# Shaping a minibinder against a myotubularin phosphatase domain-containing protein

The starting design is a 65-residue minibinder with three helices and a long loop after the first. It lies across strands and loops of its target, a myotubularin phosphatase domain-containing protein from Amniota.

Target sequence, possibly a single domain: MKTTEWRLSYVNKEFSVCSSYPPVVIVPESVSDDELRRVATFRQGGRFPVLSYYHTKNKMVIMRSSQPLTGTNGRRCREDEKLINATLRHGFRGYIIDTRSLNVAQQARAKGGGFEQEVHYPMWRRIHKCIERPVWTSWLPTATIHIIVKL

Starting design: LSSFSDKNSSFVLPIDFPGGGIPPDATREDKERLIDNLEKILRAIGVSPKTIEEVKRDYRDFFYQ

Here is the predicted structure of the unmutated complex.
Amino acid sequence: MKTTEWRLSYVNKEFSVCSSYPPVVIVPESVSDDELRRVATFRQGGRFPVLSYYHTKNKMVIMRSSQPLTGTNGRRCREDEKLINATLRHGFRGYIIDTRSLNVAQQARAKGGGFEQEVHYPMWRRIHKCIERPVWTSWLPTATIHIIVKL
Amino acid sequence: LSSFSDKNSSFVLPIDFPGGGIPPDATREDKERLIDNLEKILRAIGVSPKTIEEVKRDYRDFFYQ
């Protein structure tokens, strides 16, 4: 059974893609740096999904990113869908945790933001948990956490 | 989220940045703990020791300029 392979990416080496990201990030091997650049244009502040946590025994991951810029028209980014799906192990189910309430996330569309729509991310289940600002997330106006768990 | 609450010894702690970053009030101890955790992740996904040291240097340059 093939598992997700991970690679280092230096796409942000000069901080030109996302000024708040480190120069080296960990992303799925199947996603090229050019695809990462495209995802960055679709994500608020250029904060494309990157590996934030890795469980060594079961190889489950947490990815973090900002909100997608779907707007009122429901804009999509196929590279973003590819990147997020690449984190999902075969036979497993994925969760997208949005730290905003559903109502707040829906209102973000009017400002050019949004959230991952089920029709574009059908393998993923969205959970809206209004998490009050813990210290380490207080700088992320919108945090999306991609968590892959076995059901 | 239950699978990540396993307290057994091979557990790797989360790296927490803004969008994957670190809080602006992070202490030197916080930053070094993050680098140690990053090293554990890099080993777990098969990155060579030479590359791990290069990545750690790049992170320290980012943190401490």
């Amino acid at each position: 059974m093939k598992t997700t392979e991970w690679r280092l990416s230096y796409v942000n080496k000069e901080f030109s893609v996302c000024s708040s990201y480190p120069p080296v990030v960990i992303v799925p091997e199947s996603v090229s740096d050019d695809e990462l650049r495209r995802v960055a244009t679709f994500r608020q502040g250029g904060r494309f999904p990157v590996l934030s946590y890795y469980h060594t025994k079961n190889k489950m991951v947490i990815m973090r990113s900002s909100q997608p810029l779907t707007g009122t028209n429901g804009r999509r980014c196929r590279e973003d869908e590819k990147l997020i799906n690449a984190t999902l192990r075969h036979g497993f189910r994925g969760y997208i945790i949005d730290t905003r309430s559903l109502n707040v996330a829906q209102q973000a569309r009017a400002k050019g933001g949004g959230f991952e729509q089920e029709v574009h991310y059908p393998m993923w289940r969205r959970i809206h948990k209004c998490i009050e600002r813990p210290v380490w997330t207080s700088w992320l106006p919108t945090a999306t956490i991609h968590i892959i768990v076995k059901l | 989220l239950s699978s990540f609450s396993d307290k057994n010894s091979s557990f790797v702690l989360p790296i927490d940045f803004p969008g994957g970053g670190i809080p602006p009030d992070a202490t030197r101890e916080d930053k070094e703990r993050l680098i140690d955790n990053l090293e554990k992740i890099l080993r777990a996904i098969g990155v060579s020791p030479k590359t791990i040291e290069e990545v750690k240097r790049d992170y320290r340059d980012f943190f401490y300029q």

The binder's first helix sets Phe4 against target Tyr53, Met60 and Ile62, and its loop reaches target Pro22 and Trp139. The second helix covers target Trp6, Ile26 and Tyr54, while the third rests on target Leu8, Phe15 and Pro22 through Val24. All structures and binding effects here are computed, not measured.

## Candidate 1

What does p.Ser3Tyr/p.Phe17Asn/p.Pro24Phe do? In the binder's loop, Phe17 rests on target Pro22 and Pro24 has no regular partner. Ser3, in the first helix, grazes target His55.

Prediction: Binding is essentially unchanged, and the starting design remains the running best. None of the new residues holds a contact, but the binder shifts and its Ile41 gains target Leu51 and Ser52, perhaps offsetting the lost ring.

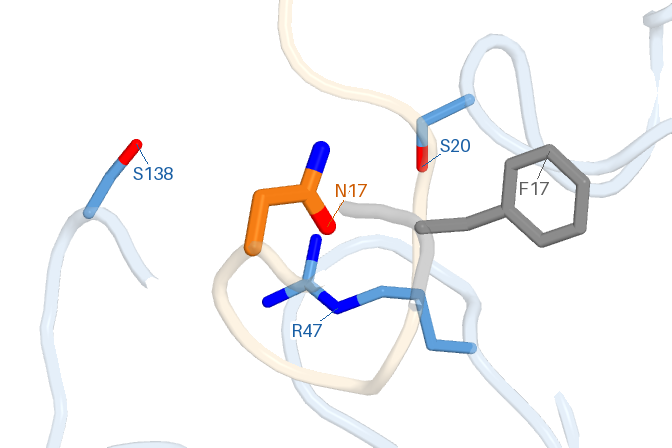
The p.Phe17Asn site, old side chain gray and new orange, with target Ser20, Arg47 and Ser138 in blue. Throughout, dashed lines are the polar contacts of just the one model drawn; the description keeps to bonds found in a majority of the models.

## Candidate 2

How does p.Phe4Glu/p.Ile22Tyr/p.Ile45Val fare? Binder Phe4 meets target Tyr53, Met60 and Ile62, loop residue Ile22 is unengaged, and second-helix Ile45 touches target Trp6 and Tyr54.

Prediction: The candidate is about level by the score and is set aside. Val45 keeps both aromatic partners, while Glu4 and Tyr22 find none. Binder Ile15 gains target Tyr21. The Phe4 contacts appear replaceable.

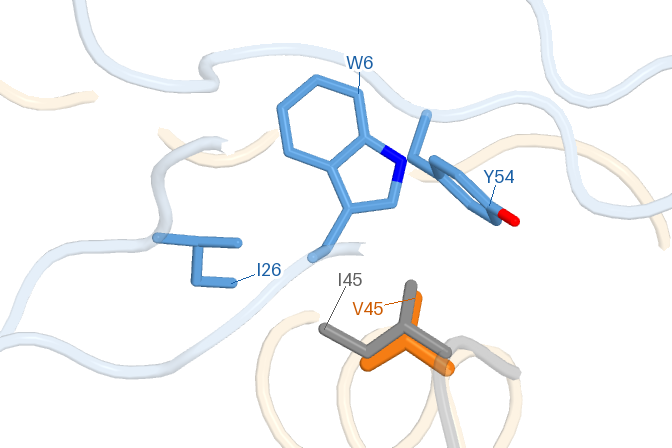
The p.Ile45Val change beside target Trp6, Ile26 and Tyr54.

## Candidate 3

What follows from p.Asn8Pro/p.Ala44Gln/p.Ile45Val? Binder Asn8, in the first helix, has no lasting contact. Ala44 and Ile45 share target Tyr54, and Ile45 also meets target Trp6.

Prediction: This is a poorer predicted binder, with no reliable placement on the target. Since Val45 is tolerated in candidate 2, suspicion falls on proline disrupting the helix or glutamine crowding target Tyr54.

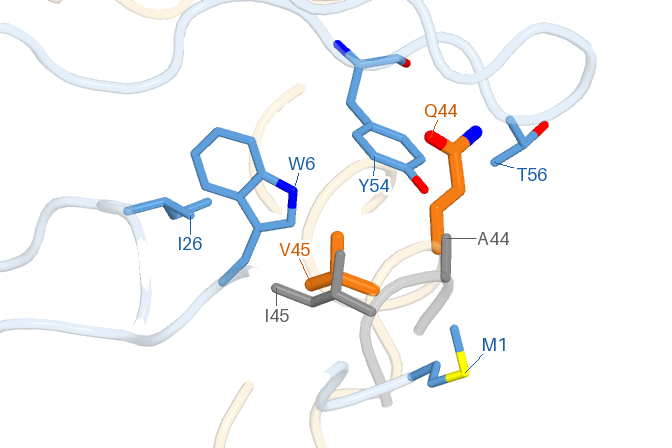
The p.Ala44Gln/p.Ile45Val changes near target Trp6, Ile26 and Tyr54.

## Candidate 4

What happens with p.Phe4Tyr/p.Val12Pro/p.Pro14Leu? Binder Phe4 lies against target Tyr53, Met60 and Ile62. In the loop, Val12 brushes target Tyr53 and Pro14 brushes target Ser52.

Prediction: The combination is predicted to improve binding and becomes the running best. The binder repositions, with Pro12 against target Tyr53, Leu14 against target Trp136 and Tyr4 disengaged. Nonpolar loop contacts with two aromatic rings may explain the gain, though no change is isolated.

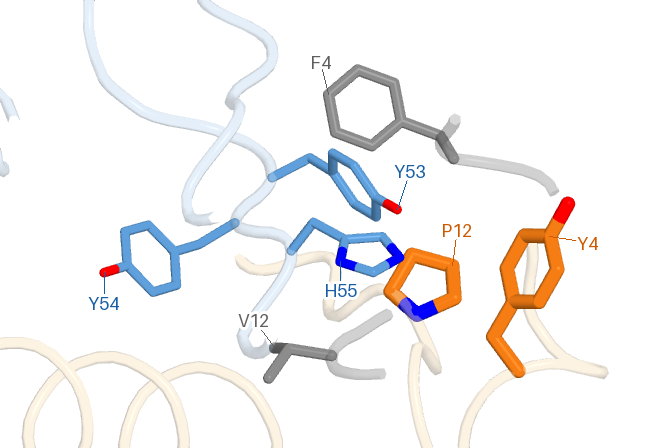
The p.Phe4Tyr/p.Val12Pro changes with target Tyr53, Tyr54 and His55.

## Candidate 5

What is the effect of p.Asp16Lys/p.Asp25Ser? Both sit in the binder's loop, where Asp16 contacts target Ser52 and Arg64, and Asp25 has no consistent partner.

Prediction: The modelled interface deteriorates. The binder docks differently, with Lys16 on target Trp136 and Ser25 unengaged. Turning a negative charge positive beside target Arg64 plausibly replaces attraction with repulsion.

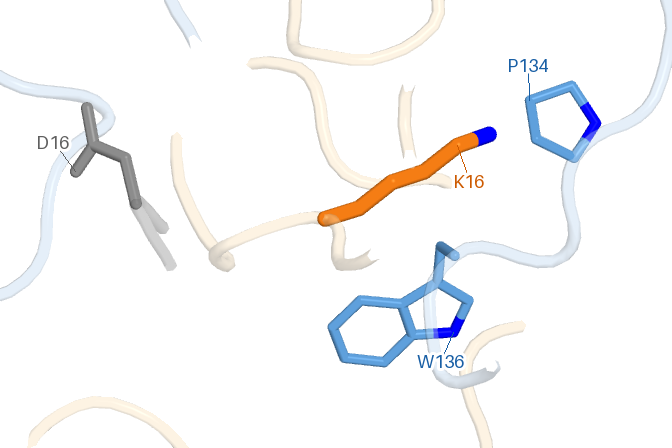
The p.Asp16Lys change near target Pro134 and Trp136.

## Candidate 6

How does p.Ser2Ile/p.Leu14Ala/p.Ile41Arg compare? Binder Ser2 is off the interface, loop Leu14 leans on target Trp136, and second-helix Ile41 on target Tyr54.

Prediction: It is far inferior by the score, and no dependable complex emerges. A long, charged arginine probably suits the hydrophobic patch poorly, and alanine offers the target tryptophan less surface than leucine does.

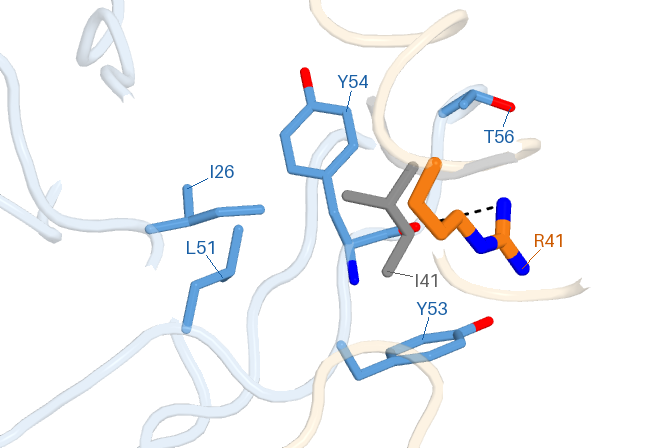
The p.Ile41Arg change among target Ile26, Leu51, Tyr53 and Tyr54.

## Candidate 7

What does p.Ile15Pro/p.Gly21Pro do in the loop? Binder Ile15 sits against target Leu51 and Ser52, while Gly21 only skims target Ser20.

Prediction: The pair is predicted to boost binding greatly, giving a new running best. Pro15 leaves the interface, but Pro21 settles against target Arg47 and Leu140. Binder Phe17 gains target Tyr53, and the Pro18 backbone hydrogen-bonds to target Ser52 and Arg64, although binder Val55 loses target Leu8 and Val24. Proline restricts backbone motion, so the two may hold the loop in a shape that fits.

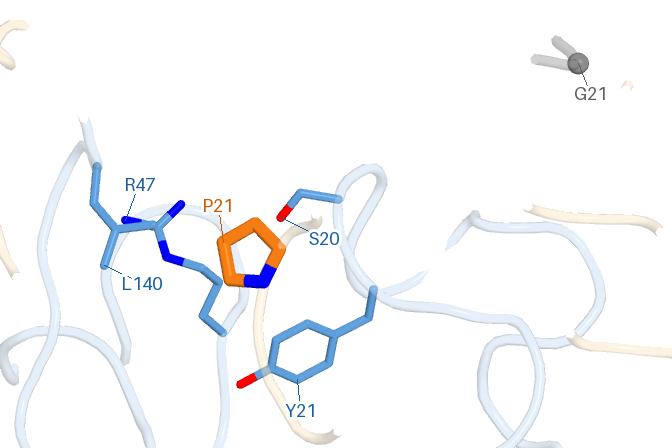
The p.Gly21Pro change with target Ser20, Tyr21, Arg47 and Leu140.

## Candidate 8

What comes of p.Tyr4Arg/p.Phe11Tyr/p.Asp25Asn? Binder Tyr4 has no stable partner. In the loop, Phe11 grazes target Ser138 and Asp25 hydrogen-bonds to it.

Prediction: The modelled interface holds roughly steady, and the running best stays. Tyr11 finds target Tyr53, Asn25 brushes target Trp136 and Arg4 remains free. Binder Pro15 and Pro23 replace Leu14 on that tryptophan, so gains and losses may cancel.

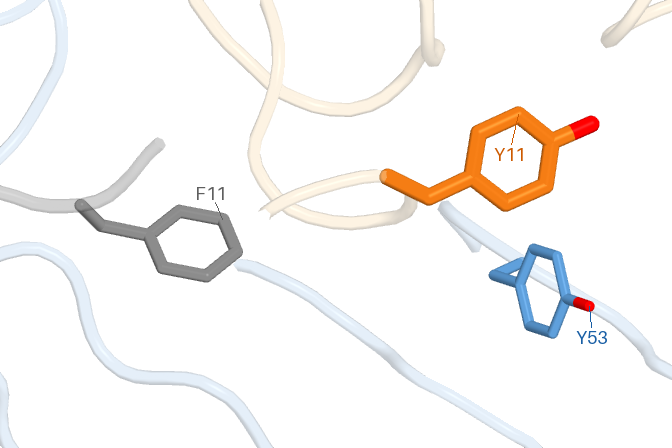
The p.Phe11Tyr change beside target Tyr53.

## Candidate 9

How does p.Leu1Ile/p.Pro21Met/p.Phe62Thr fare? The binder's terminal Leu1 is unengaged, Pro21 touches target Arg47 and Leu140, and third-helix Phe62 nestles among target Phe15, Tyr21, Pro22 and Pro23.

Prediction: A much poorer predicted binder results, with no trustworthy position. Threonine probably cannot fill the space among those rings, and methionine may loosen the loop. Either could dominate.

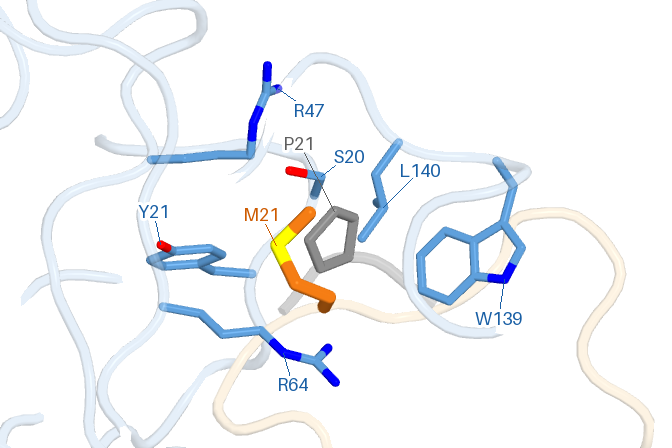
The p.Pro21Met change near target Ser20, Tyr21, Arg47 and Leu140.

## Candidate 10

What happens with p.Tyr4Phe/p.Leu13Met/p.Tyr59Leu? Binder Tyr4 is free, and loop Leu13 skims target Arg64 and Trp136. Third-helix Tyr59 covers target Pro22 and Val24 and hydrogen-bonds to the latter's backbone.

Prediction: These changes are predicted to impair binding severely, leaving the placement uncertain. Position 59 is the likeliest cause, because leucine has neither tyrosine's flat ring nor its hydroxyl.

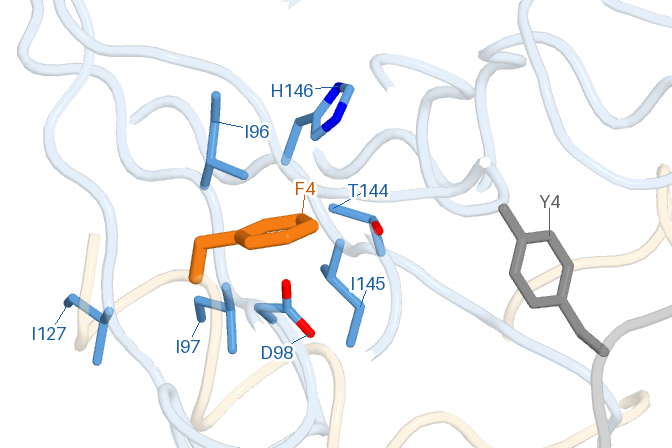
The p.Tyr4Phe change, overlaid on the earlier pose, near target Ile96, Ile97, Ile127 and Ile145.

## Candidate 11

What is the effect of p.Ser9Leu/p.Pro12Thr? In the running best, neither of these binder loop residues keeps a target contact.

Prediction: Expected binding hardly moves, and the changes are not kept. Leu9 reaches target Ile97, Lys129 and Ile131. Thr12 meets target Ile62 and makes a backbone hydrogen bond to target Arg64, while binder Asp6 forms a salt bridge with target Lys129. The contacts do not explain the lack of gain.

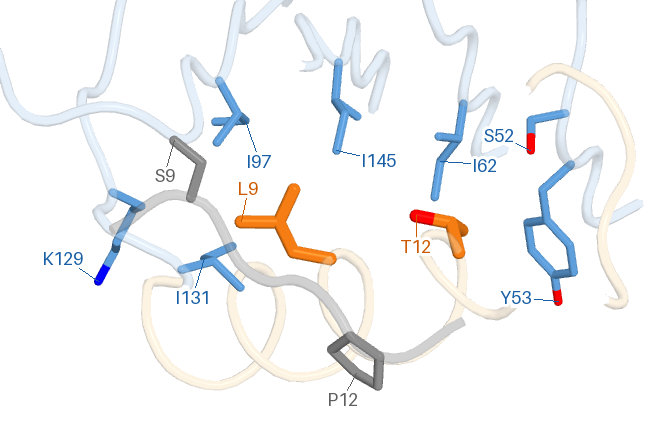
The p.Ser9Leu/p.Pro12Thr changes with target Ile62, Ile97, Lys129 and Ile131.

## Candidate 12

What follows from p.Gly20Tyr/p.Asp58Phe? The binder's loop Gly20 lightly touches target Ser20, Tyr21 and Arg64, and third-helix Asp58 hydrogen-bonds to target Tyr10.

Prediction: The modelled interface deteriorates sharply. Tyr20 meets target Pro22 and Val50, and Phe58 meets target Tyr10, Lys13 and Val24. However, the Asp58 bond disappears, binder Phe17 loses a backbone hydrogen bond to target Arg64, and Leu14 leaves target Trp136. The added bulk may push the loop out of place.

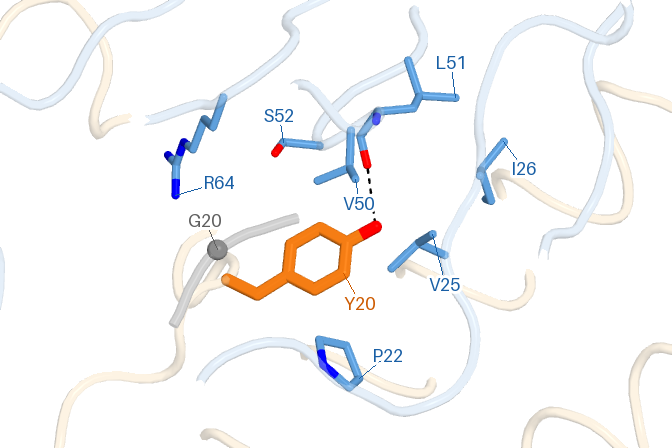
The p.Gly20Tyr change among target Pro22, Val50, Ser52 and Arg64.

## Candidate 13

How does p.Tyr4Phe/p.Thr51Glu/p.Phe63Tyr compare? Binder Tyr4 and third-helix Phe63 lack regular partners, while Thr51, also in the third helix, just reaches target Leu8.

Prediction: Superior by the score, it becomes the running best. Phe4 meets target Leu140, Glu51 lies against target Leu8, and Tyr63 stays free. Binder Phe17 gains target Ser52, Ile62 and Arg64. Its closer seating may outweigh the loss of the Leu14 contact with target Trp136 and of hydrogen bonds to target Arg64 and Tyr10, but no single change can be credited.

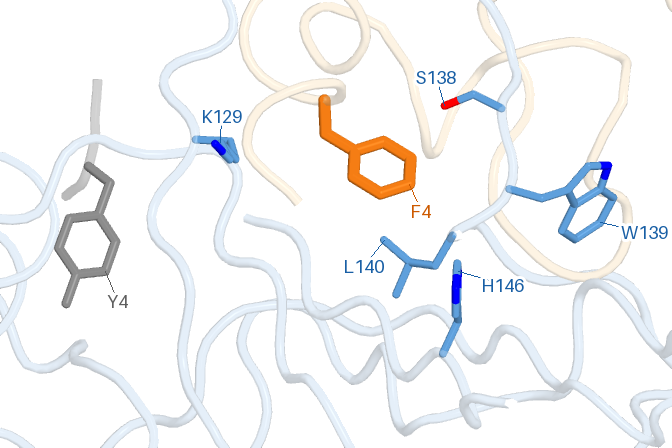
The p.Tyr4Phe change near target Ser138, Trp139 and Leu140.

## Candidate 14

What does p.Phe4Arg/p.Leu14Ile do? Binder Phe4 now rests on target Leu140, and loop Leu14 grazes target Val135.

Prediction: It is a comparable predicted binder, so the running best stands. Arg4 holds no contact, Ile14 brushes target Arg64, and binder Ile45 slips off target Tyr54. Again, a ring at position 4 seems dispensable.

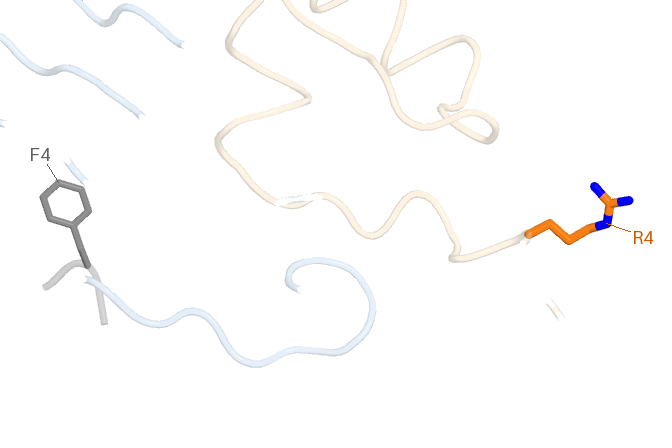
The p.Phe4Arg change, with no target residue near enough to draw.

## Candidate 15

What comes of p.Phe4Asp/p.Leu13Trp/p.Tyr59Phe? Binder Phe4 touches target Leu140, and Leu13 skims target Arg64. Tyr59 lies on target Pro22 and Val24, hydrogen-bonded to the valine's backbone.

Prediction: The set is predicted to diminish binding. Asp4 and Trp13 find no lasting partners. Binder Phe17 loses its packing against target Arg64, though Phe11 gains target Ile131. Phe59 retains the ring contacts without the hydrogen bond, suggesting that the hydroxyl matters, although the other changes may contribute.

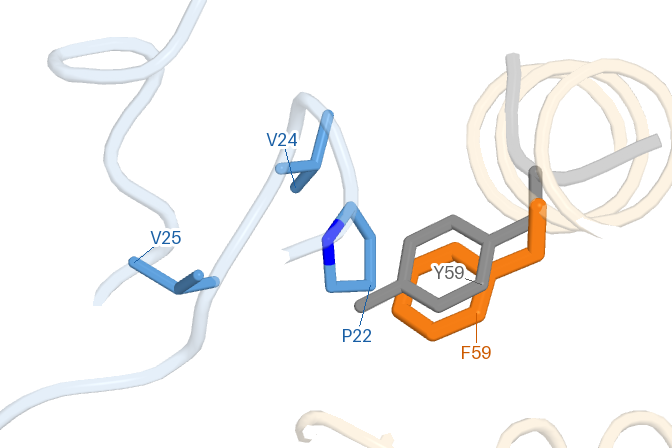
The p.Tyr59Phe change beside target Pro22, Val24 and Val25.

## Candidate 16

How does p.Phe17Asn/p.Pro21Leu/p.Glu51Gln fare? Binder Phe17 sits among target Ser52, Tyr53, Ile62 and Arg64, with a backbone hydrogen bond to that arginine. Pro21 meets target Ser20, Tyr21 and Arg47, and Glu51 meets target Leu8.

Prediction: The candidate is greatly inferior by the score. Gln51 keeps its partner, but Asn17 disengages and Leu21 retains only target Tyr21. Binder Pro18 loses its bond to target Ser52, and Ile41 leaves target Leu51 and Ser52. Asn17 is tolerated in candidate 1, so the ring may matter only once closely seated. Losing Pro21 could also be responsible.

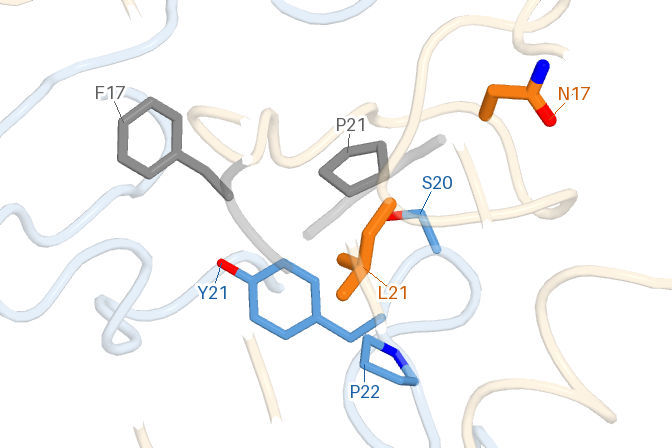
The p.Phe17Asn/p.Pro21Leu changes with target Ser20, Tyr21 and Pro22.

## Which design comes out ahead?

Candidate 13, which builds on candidates 4 and 7, is a far better predicted binder than the start and has a confidently modelled interface. It carries p.Val12Pro/p.Pro14Leu/p.Ile15Pro/p.Gly21Pro/p.Thr51Glu/p.Phe63Tyr, with position 4 back to phenylalanine.

Final design: LSSFSDKNSSFPLLPDFPGGPIPPDATREDKERLIDNLEKILRAIGVSPKEIEEVKRDYRDFYYQ

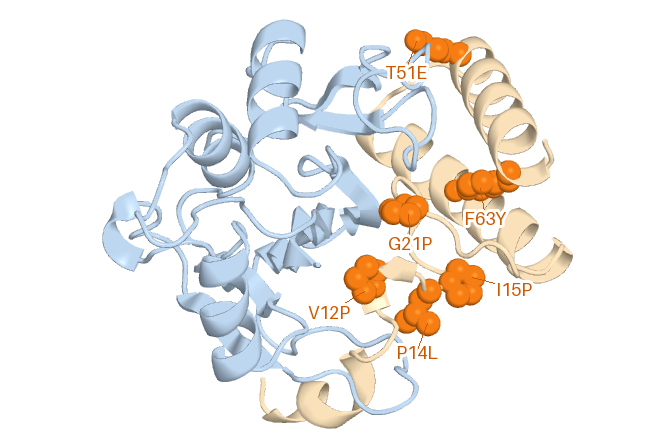
The final complex, target pale blue and binder pale orange, with side chains that differ from the start as orange spheres.

## What does this target want from a binder?

The predictions favor a proline-rich loop alongside two helices with hydrophobic faces, though each position's role is inferred from grouped changes. In the loop, they favor Pro15 and Pro21 together, an aromatic Phe17 against target Tyr53 and Ile62, and backbone hydrogen bonds to target Ser52 and Arg64.

On the second helix, they favor nonpolar Ile41, Leu42 and Ile45, with a small Ala44, over target Trp6, Ile26 and Leu51 through Tyr54. On the third, Val55 covers target Leu8 and Val24, Tyr59 supplies both a ring and a hydroxyl at target Val24, and Phe62 fits between target Phe15 and Tyr21 through Pro23.

Binder position 4 appears permissive. The predictions discourage combinations with positive charge at binder positions 16 or 41, bulk at 20, 44 or 58, or the loss of Pro21, Tyr59, Phe62 or a seated Phe17. Extra contacts alone do not ensure better predicted binding, particularly when they cost the loop a backbone hydrogen bond.